# Fitting an antibody to an RCK domain

A phenylalanine in a short loop, between a charged helix and a strand, marks this site on an RCK N-terminal domain-containing protein from Chloroflexota.

Target: MYIIISGMNNITINLAKKFISDGNEITFIGLDKNKAEEIEKDIGFVTVLGNSYNKSTLIEAGIERANFFVASNMEDEINFLSIKLAKHLNNEIISICLVNKISNKKNFSGEDFDFALEYDEIISDTLNSFIANKFDQLIYTNTDNHTEIRVISVGNDSNLIGKTLNDIDLSKESEVIAIISSSGSISHNLSNTLNPLDKIIIQSTIIYKNNE

Starting antibody Fv: VH: EVQLQESGPSLVKPSQTLSLTCSVTGDSVTSRHRSWIRKFPGNKLEYMGYINIFGIANYHPSLKSRISITRDTSKNQYYLQLNSVTTEDTATYYCASFGLKVWGAGTTVTVSS VL: DIVLTQSPATLSVTPGDSVSLSCRASQSVSQQLHWYQQKSHESPRLLIKYADTRVSGIPSRFSGSGSGTDFTLSINSVETEDFGMYFCQQLLLRTATFGGGTKLEIK

Here is the predicted structure of the unmutated complex.
């Protein structure tokens, strides 16, 4: 596969090393001569100095034979214009765009933007998942019957240690399926006491009410 | 400091294989893109090819049918093989790295019967 | 293949003269062009990288210019140590090639 990356930054350089290790071709487009020299010392002669929203620069980079175009500049306008031009010059190219400002995400829609990624949102969502769901993880949702499966983890300092499931205040719409110990043993006995590192598998029915 | 040193035969007969070694000191052979260049009589330079940090080689199109660039991480060396040489392969051979900023001293190879 | 044509092939000058060496590419190489000096019995030395950026330790009398297809190395007030061969090299897209060289010699 031949991949053209607009933007010379540590994220895309590290990504390129992985793709090159797998036998793929990479070319970087950017303006920073110091960054180009760093890339060429390590990886090889794989840079084009220029603006990726210029036709001549994309042609010099070999856009017509490329399989993927990655727009990773810090300026959303540059990423937008570069992808529009890349698709114009090669309408079969797969475009990947990093969106830097969430307010711009709507503009990176439509047929020319195969993948548009807001990495601040992705990082935020990942951190929220770890902080908000540290001990309660959603693992399955069936939207047809409004069923969820969650895993509640008993931490080493949890106030759940030594309690039974009868001692825990579960919602009426929830049912414990099993308890998995740290050794991998599975129990359906709700009278057993909870130990550190136990995982409680819960099935819940979620009922959405209007104007609640 | 990084140093590159070429070694190998000074005389090779036509139709034989030329084999050269570049010894790298002060750096790991795998940490940088490593190149071979030659200078012909008459002062013309030819970029022959390179081996990247993953051990994947890239060659000048005119040479790709008979050139091989490899490396040995345990010896901290990389190698040039050029098959089926002719008198036109008589040249001074250089190893180079760091975007062609760091060069070896060169080794002269004569191809004659 | 990208062909680099250097002119003139030989340039005879007196120390103190200012000179310009030309390198022309058969197709655009953007700024992916370097200049090297090679004195007798020495390895090539990188002078100018990316068309116009002087390498650390290279005297300020050396300068480079150009983009695309036409490139120039300028030497302001040639010194006796500057005589030798000068090569341009393009690095566009793994097709690294050298020009034929310009010999700078004493008149």
């Amino acid at each position: 596969m031949y991949i053209i990356i607009s933007g010379m930054n540590n994220i895309t350089i590290n990504l390129a090393k992985k793709f090159i290790s797998d036998g793929n071709e990479i070319t970087f487009i950017g303006l920073d001569k110091n960054k180009a020299e760093e890339i060429e010392k390590d990886i090889g002669f794989v840079t084009v100095l220029g603006n990726s929203y210029n036709k001549s620069t994309l042609i010099e980079a070999g856009i017509e034979r490329a399989n993927f175009f990655v727009a990773s500049n810090m300026e959303d306008e540059i990423n937008f214009l570069s992808i529009k031009l890349a698709k114009h010059l090669n309408n079969e190219i797969i475009s990947i765009c990093l969106v830097n400002k969430i307010s711009n995400k709507k503009n990176f829609s439509g047929e020319d933007f195969d993948f548009a990624l807001e990495y601040d949102e992705i990082i935020s969502d990942t951190l929220n998942s770890f902080i908000a769901n540290k001990f309660d993880q959603l693992i399955y949702t069936n939207t047809d019957n409004h069923t969820e499966i969650r895993v509640i983890s008993v931490g080493n300092d949890s106030n759940l240690i030594g309690k039974t499931l009868n001692d825990i205040d579960l919602s009426k719409e929830s049912e414990v399926i099993a308890i998995i110990s740290s050794s991998g043993s599975i129990s359906h006995n709700l009278s057993n006491t909870l130990n550190p590192l136990d995982k409680i598998i819960i099935q819940s029915t979620i009922i959405y009410k209007n104007n609640e | 400091e990084v140093q590159l040193q070429e070694s190998g035969p000074s005389l090779v007969k036509p139709s034989q294989t030329l084999s050269l070694t570049c010894s790298v000191t002060g750096d790991s052979v795998t940490s940088r893109h490593r190149s071979w260049i030659r200078k012909f009589p008459g002062n013309k330079l030819e970029y022959m090819g390179y081996i990247n940090i993953f051990g994947i080689a890239n060659y000048h199109p005119s040479l790709k049918s008979r050139i091989s660039i490899t490396r040995d991480t345990s010896k901290n060396q990389y190698y040039l093989q050029l098959n089926s040489v002719t008198t036109e392969d008589t040249a001074t051979y250089y190893c180079a790295s760091f975007g062609l900023k760091v060069w070896g001293a060169g080794t002269t190879v004569t191809v004659s019967s | 293949d990208i062909v680099l044509t250097q002119s003139p092939a030989t340039l005879s000058v007196t120390p103190g003269d200012s000179v310009s060496l030309s390198c022309r590419a058969s197709q655009s190489v953007s700024q992916q062009l370097h200049w090297y000096q090679q004195k007798s019995h020495e390895s090539p030395r990188l002078l100018i990288k990316y068309a116009d950026t002087r390498v650390s330790g290279i005297p300020s009398r050396f300068s480079g210019s150009g983009s695309g297809t036409d490139f120039t190395l300028s030497i302001n007030s040639v010194e006796t140590e500057d005589f030798g061969m000068y090569f341009c090299q393009q690095l566009l897209l793994r097709t690294a090639t050298f020009g034929g060289g310009t010999k700078l010699e004493i008149k």

H: and L: mark the antibody's heavy and light chains, numbered sequentially; unprefixed residues, such as that phenylalanine, Phe45, belong to the target. Every structure and outcome here is a computer model's judgment, not a laboratory measurement. Each round is compared with the parent sequence, the best design so far.

## Around the Phe45 loop

Round 1. What do L:Gln32→Phe in CDR-L1 and L:Arg94→Leu in CDR-L3 do?

Prediction: The design ranks far worse, with no reliable placement. L:Gln32 hydrogen-bonds to Glu40 and Thr47, and L:Arg94 forms a salt bridge with Glu25. Hydrophobic side chains can supply neither interaction.

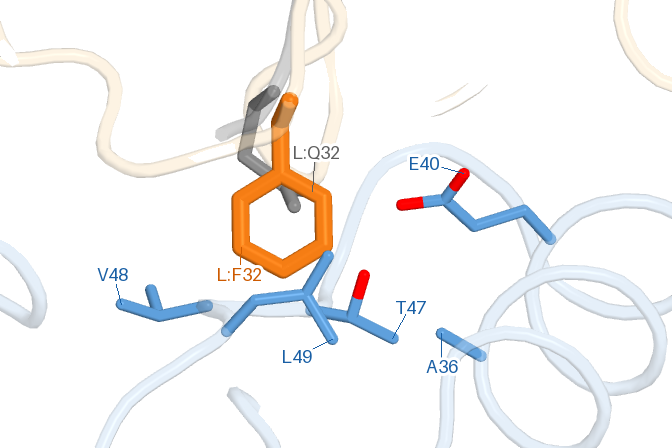
L:Gln32→Phe overlaid on the parent pose near Glu40 and Thr47, with the old side chain gray, the new orange and target residues blue. Only one of the repeated predictions is pictured each time, with dashes for its possible hydrogen bonds; the description keeps to bonds found in a majority of the models.

Round 2. How do H:His33→Ala in CDR-H1 and H:Phe98→Leu in CDR-H3 fare?

Prediction: They are expected to help, and enter the parent sequence. Alanine gives up histidine's packing against Gly44 and Phe45 but keeps the backbone hydrogen bond to Lys41. Where H:Phe98 only grazes Lys41, leucine meets Glu40, Gly44 and Phe45, perhaps using the vacated space.

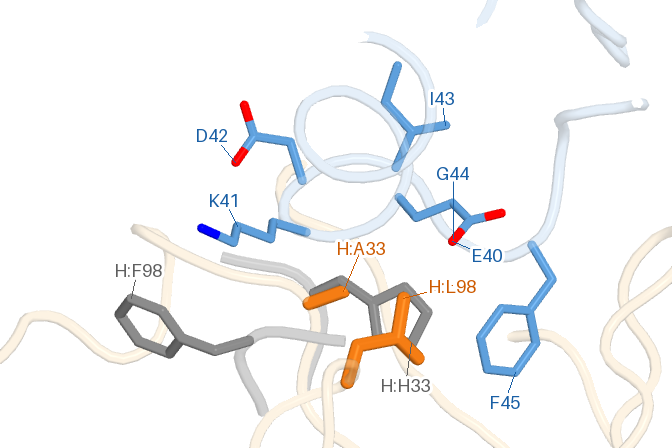
H:His33→Ala and H:Phe98→Leu near Lys41, Gly44 and Phe45.

Round 3. What follows from L:Leu91→Gly in CDR-L3?

Prediction: The modelled interaction gets stronger, and glycine is kept. Leucine's packing against Phe45 goes, as does the H:Arg32 salt bridge to Asp42, while H:Asn52 gains a hydrogen bond to the Ile43 backbone. Less bulk may let the target loop settle differently.

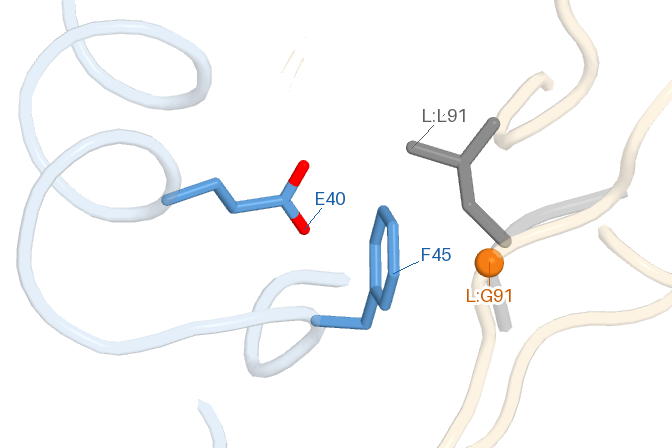
L:Leu91→Gly beside Glu40 and Phe45.

## The light chain along the target strand

Round 4. What about L:Gln32→Glu with L:Thr95→Lys?

Prediction: This variant is predicted to bind far more weakly and cannot be placed confidently. Glutamate probably repels Glu40 and cannot donate glutamine's hydrogen bonds. L:Thr95 only brushes Phe45, but lysine there could also contribute.

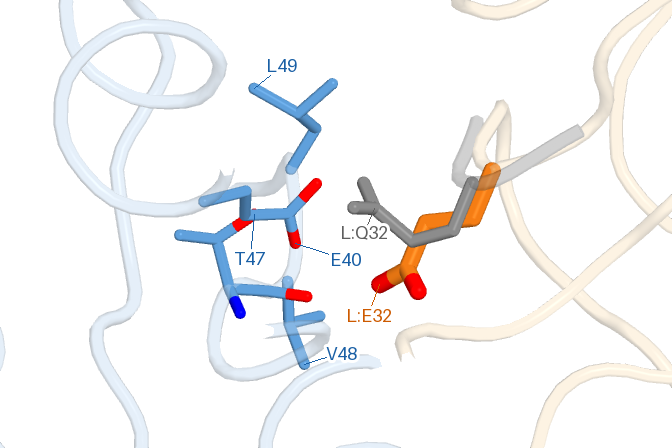
L:Gln32→Glu overlaid on the parent pose near Glu40 and Thr47.

Round 5. How does CDR-L1 respond to L:Ser30→Ile and L:Gln32→Tyr?

Prediction: The pair is expected to hurt. Tyrosine hydrogen-bonds along Thr47 to Leu49 but loses Glu40, while L:28 and L:30 both lose hydrogen bonds to Glu60. Extra strand contact apparently does not compensate.

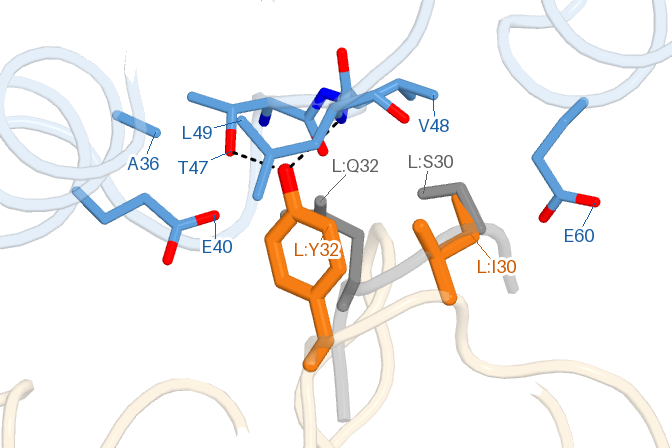
L:Ser30→Ile and L:Gln32→Tyr near Thr47, Leu49 and Glu60.

Round 6. Where do L:Ser30→Arg and, in CDR-L2, L:Asp52→Glu leave the design?

Prediction: It ranks about the same, so the parent sequence stays. Arginine trades a backbone hydrogen bond to Glu60 for a salt bridge and reaches Thr57; glutamate preserves the bridge to Lys33. L:Ser28 loses Glu60, possibly offsetting the gains.

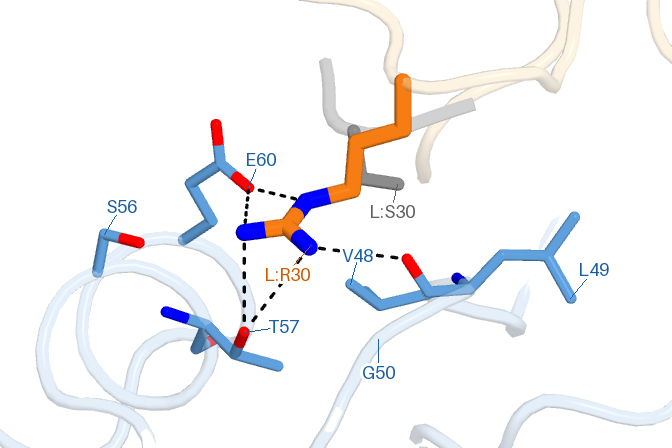
L:Ser30→Arg near Leu49, Thr57 and Glu60.

Round 7. What comes of L:Leu92→His and L:Ala96→Leu in CDR-L3?

Prediction: The modelled interaction gets weaker. Histidine rests against Glu60, which L:Leu92 hardly reaches, and L:96 contacts Phe45 either way. L:Ser30 loses its bond to Glu60, but the contacts offer no clear explanation.

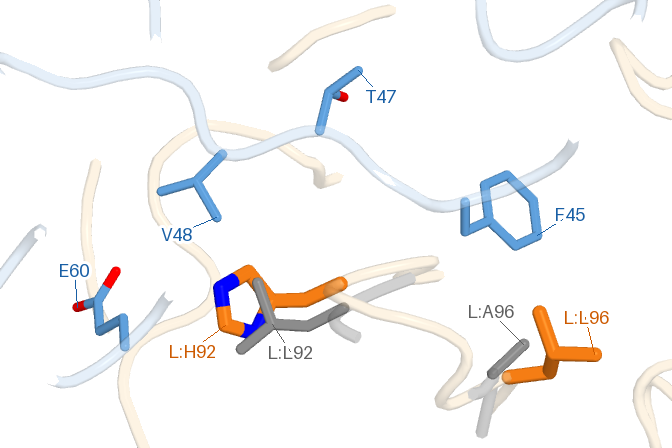
L:Leu92→His and L:Ala96→Leu near Phe45 and Glu60.

## The target backbone from helix to strand

Round 8. What is the effect of H:Ala33→Lys with L:Leu93→Lys?

Prediction: They are predicted to diminish binding sharply. H:Lys33 adds contacts with Glu40, Asp42 and Gly44, but H:Tyr50 loses its hydrogen bond to the Phe45 backbone, and L:93 leaves Ala61. Crowding at H:33 is plausible, though either lysine could be responsible.

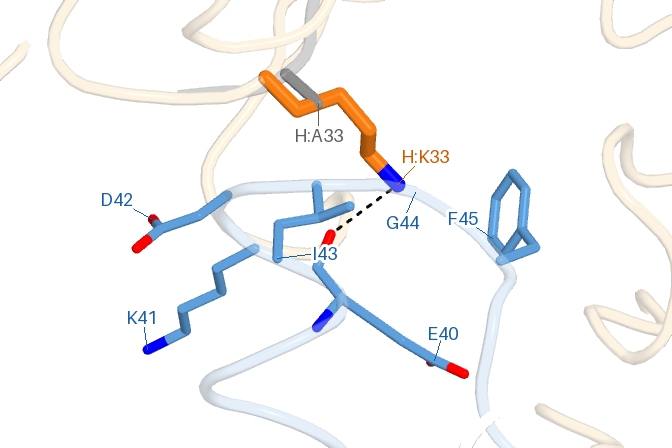
H:Ala33→Lys beside Glu40, Asp42 and Gly44.

Round 9. How do H:Asn52→Leu in CDR-H2 and L:Val29→His in CDR-L1 fare?

Prediction: They rank far worse, leaving the pose uncertain. Leucine's side chain cannot reproduce asparagine's hydrogen bond to the Ile43 backbone. L:Val29 scarcely meets Glu60, but histidine might disturb its own loop.

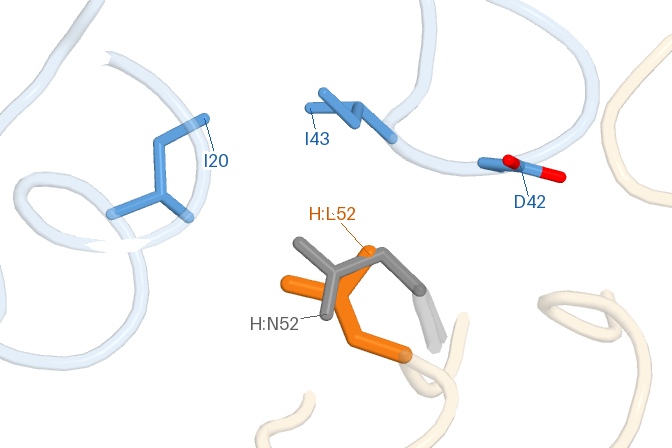
H:Asn52→Leu overlaid on the parent pose near Asp42 and Ile43.

Round 10. What happens with H:Gly99→Leu in CDR-H3 and L:Gln32→Asn?

Prediction: The variant is predicted to bind more tightly and becomes the parent sequence. Leucine lies against Glu37 and Phe45, where glycine has no lasting contact. The shorter amide at L:32 gives up Glu40 but keeps hydrogen bonds to Thr47 and Leu49. Added packing may explain the gain, but neither replacement is tested alone.

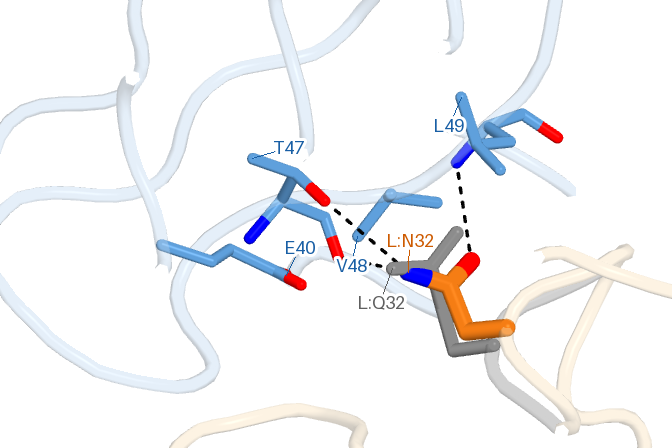
L:Gln32→Asn near Glu40, Thr47 and Leu49.

Round 11. What does L:Asn32→Asp do by itself?

Prediction: It is expected to hurt greatly, and no dependable pose emerges. Aspartate matches asparagine's size but lacks its hydrogen-bond donor, probably breaking bonds to the Thr47–Leu49 strand while putting negative charge near Glu40.

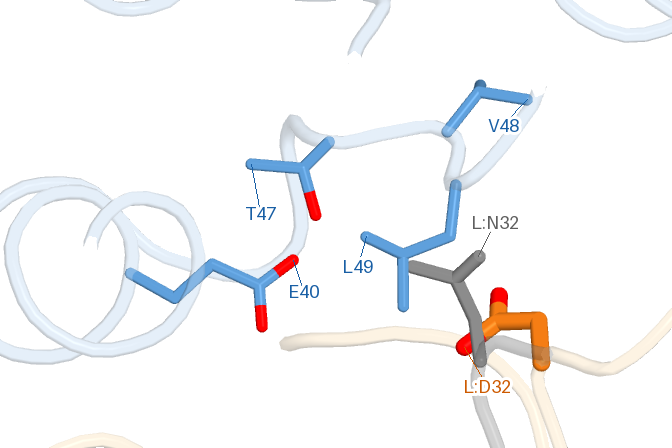
L:Asn32→Asp overlaid on the parent pose near Glu40, Thr47 and Leu49.

## Phe45 and the rim of the site

Round 12. How does L:Gly91→Ser compare?

Prediction: Modelled binding is essentially unchanged, and glycine stays. Serine turns a glancing contact with Phe45 into packing, suggesting room for a small side chain.

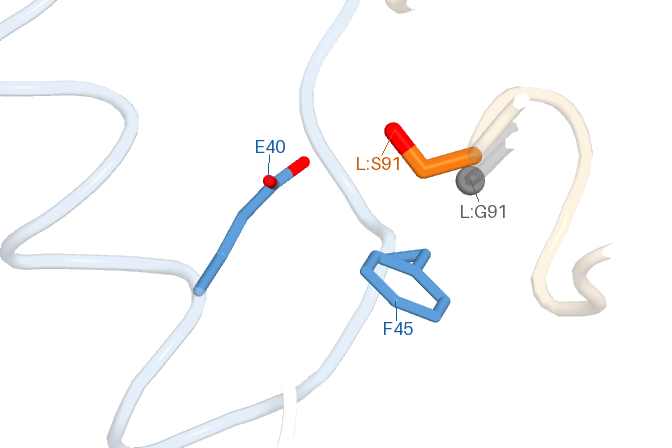
L:Gly91→Ser beside Glu40 and Phe45.

Round 13. What follows from H:Phe54→Val in CDR-H2 and H:Leu98→Gly?

Prediction: The ranking holds about level, and neither is kept. Valine covers the same Lys17, Ile20 and Ser21 patch as phenylalanine. Glycine sheds leucine's packing around Phe45, perhaps balanced by H:Ile53 and H:Ile56 reaching Lys17 and Ile20.

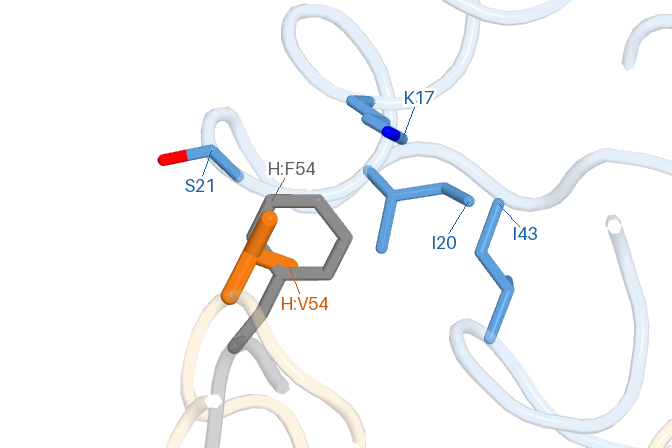
H:Phe54→Val near Lys17, Ile20 and Ser21.

Round 14. What about H:Arg32→Asn in CDR-H1 with L:Ser30→Asn?

Prediction: Little change is expected, and the parent sequence stands. Removing arginine costs the Asp42 salt bridge but also takes a positive charge away from Lys41, effects that may cancel. L:Asn30 still hydrogen-bonds to Glu60 and adds contact with Leu49.

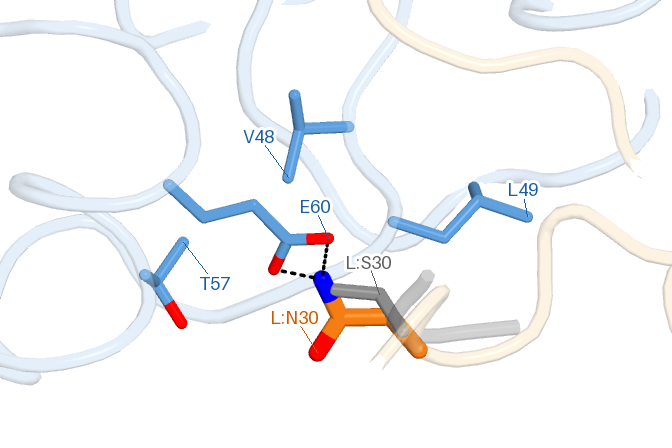
L:Ser30→Asn near Leu49 and Glu60.

## Along the charged helix

Round 15. What do H:Lys101→Tyr in CDR-H3 and L:Gly91→Tyr do?

Prediction: The modelled interaction gets much weaker. The H:101 salt bridge to Glu37 gives way to a hydrogen bond and packing. L:Tyr91 presses against Glu40 and Phe45, while H:Leu99 loses Phe45 and L:Asn32 loses a bond to Thr47. Crowding, lost charge pairing or both may be responsible.

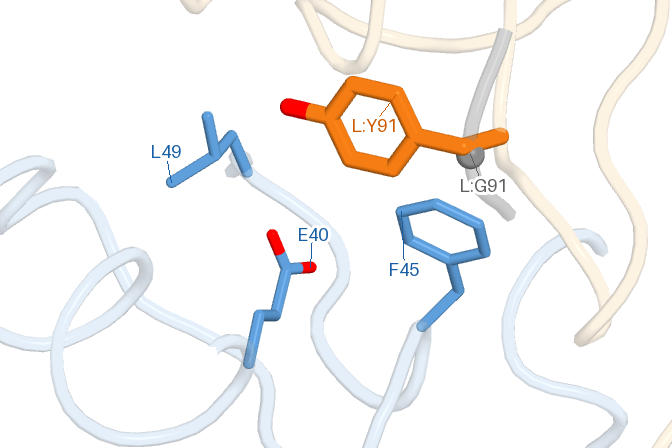
L:Gly91→Tyr near Glu40, Phe45 and Leu49.

Round 16. How does H:Ala33→Phe fare alone?

Prediction: It ranks far worse, with no trustworthy placement. Alanine bonds to Lys41 backbone to backbone, and a phenyl ring probably obstructs that close approach.

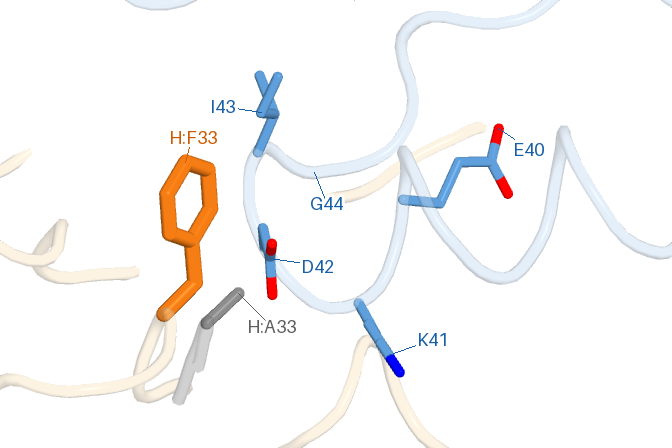
H:Ala33→Phe overlaid on the parent pose near Lys41 and Gly44.

## What this target wants

The best design comes from round 10 and ranks far better than the start. It carries H:His33→Ala, H:Phe98→Leu, H:Gly99→Leu, L:Gln32→Asn and L:Leu91→Gly.

Final sequence: VH: EVQLQESGPSLVKPSQTLSLTCSVTGDSVTSRARSWIRKFPGNKLEYMGYINIFGIANYHPSLKSRISITRDTSKNQYYLQLNSVTTEDTATYYCASLLLKVWGAGTTVTVSS VL: DIVLTQSPATLSVTPGDSVSLSCRASQSVSQNLHWYQQKSHESPRLLIKYADTRVSGIPSRFSGSGSGTDFTLSINSVETEDFGMYFCQQGLLRTATFGGGTKLEIK

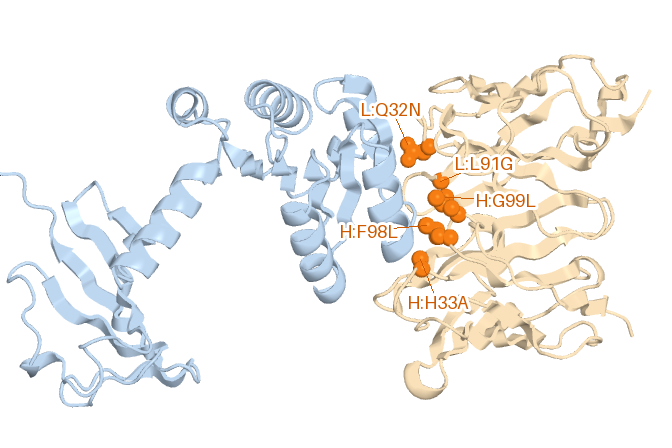
The final complex, with the target pale blue, the binder pale orange and side chains that differ from the start as orange spheres.

The predictions favor surrounding Phe45 with the rings of H:Tyr47 and H:Tyr50 and the aliphatic H:Leu98, H:Leu99 and L:Ala96, although H:Leu98 appears dispensable when H:54 is valine. Nearby they favor small residues: alanine at H:33, and glycine or serine at L:91.

They also favor a neutral amide at L:32 to hydrogen-bond with the Thr47–Leu49 strand. H:Asn52 at Ile43, L:Arg94 at Glu25 and H:Lys101 at Glu37 look worth keeping, though each is replaced only in a pair. L:30, H:32 and H:54 seem more tolerant.

The clearest choices to avoid are aspartate at L:32 and phenylalanine at H:33. Paired replacements also cast doubt on glutamate or aromatics at L:32, lysine at H:33 and tyrosine at L:91, even where they add contacts.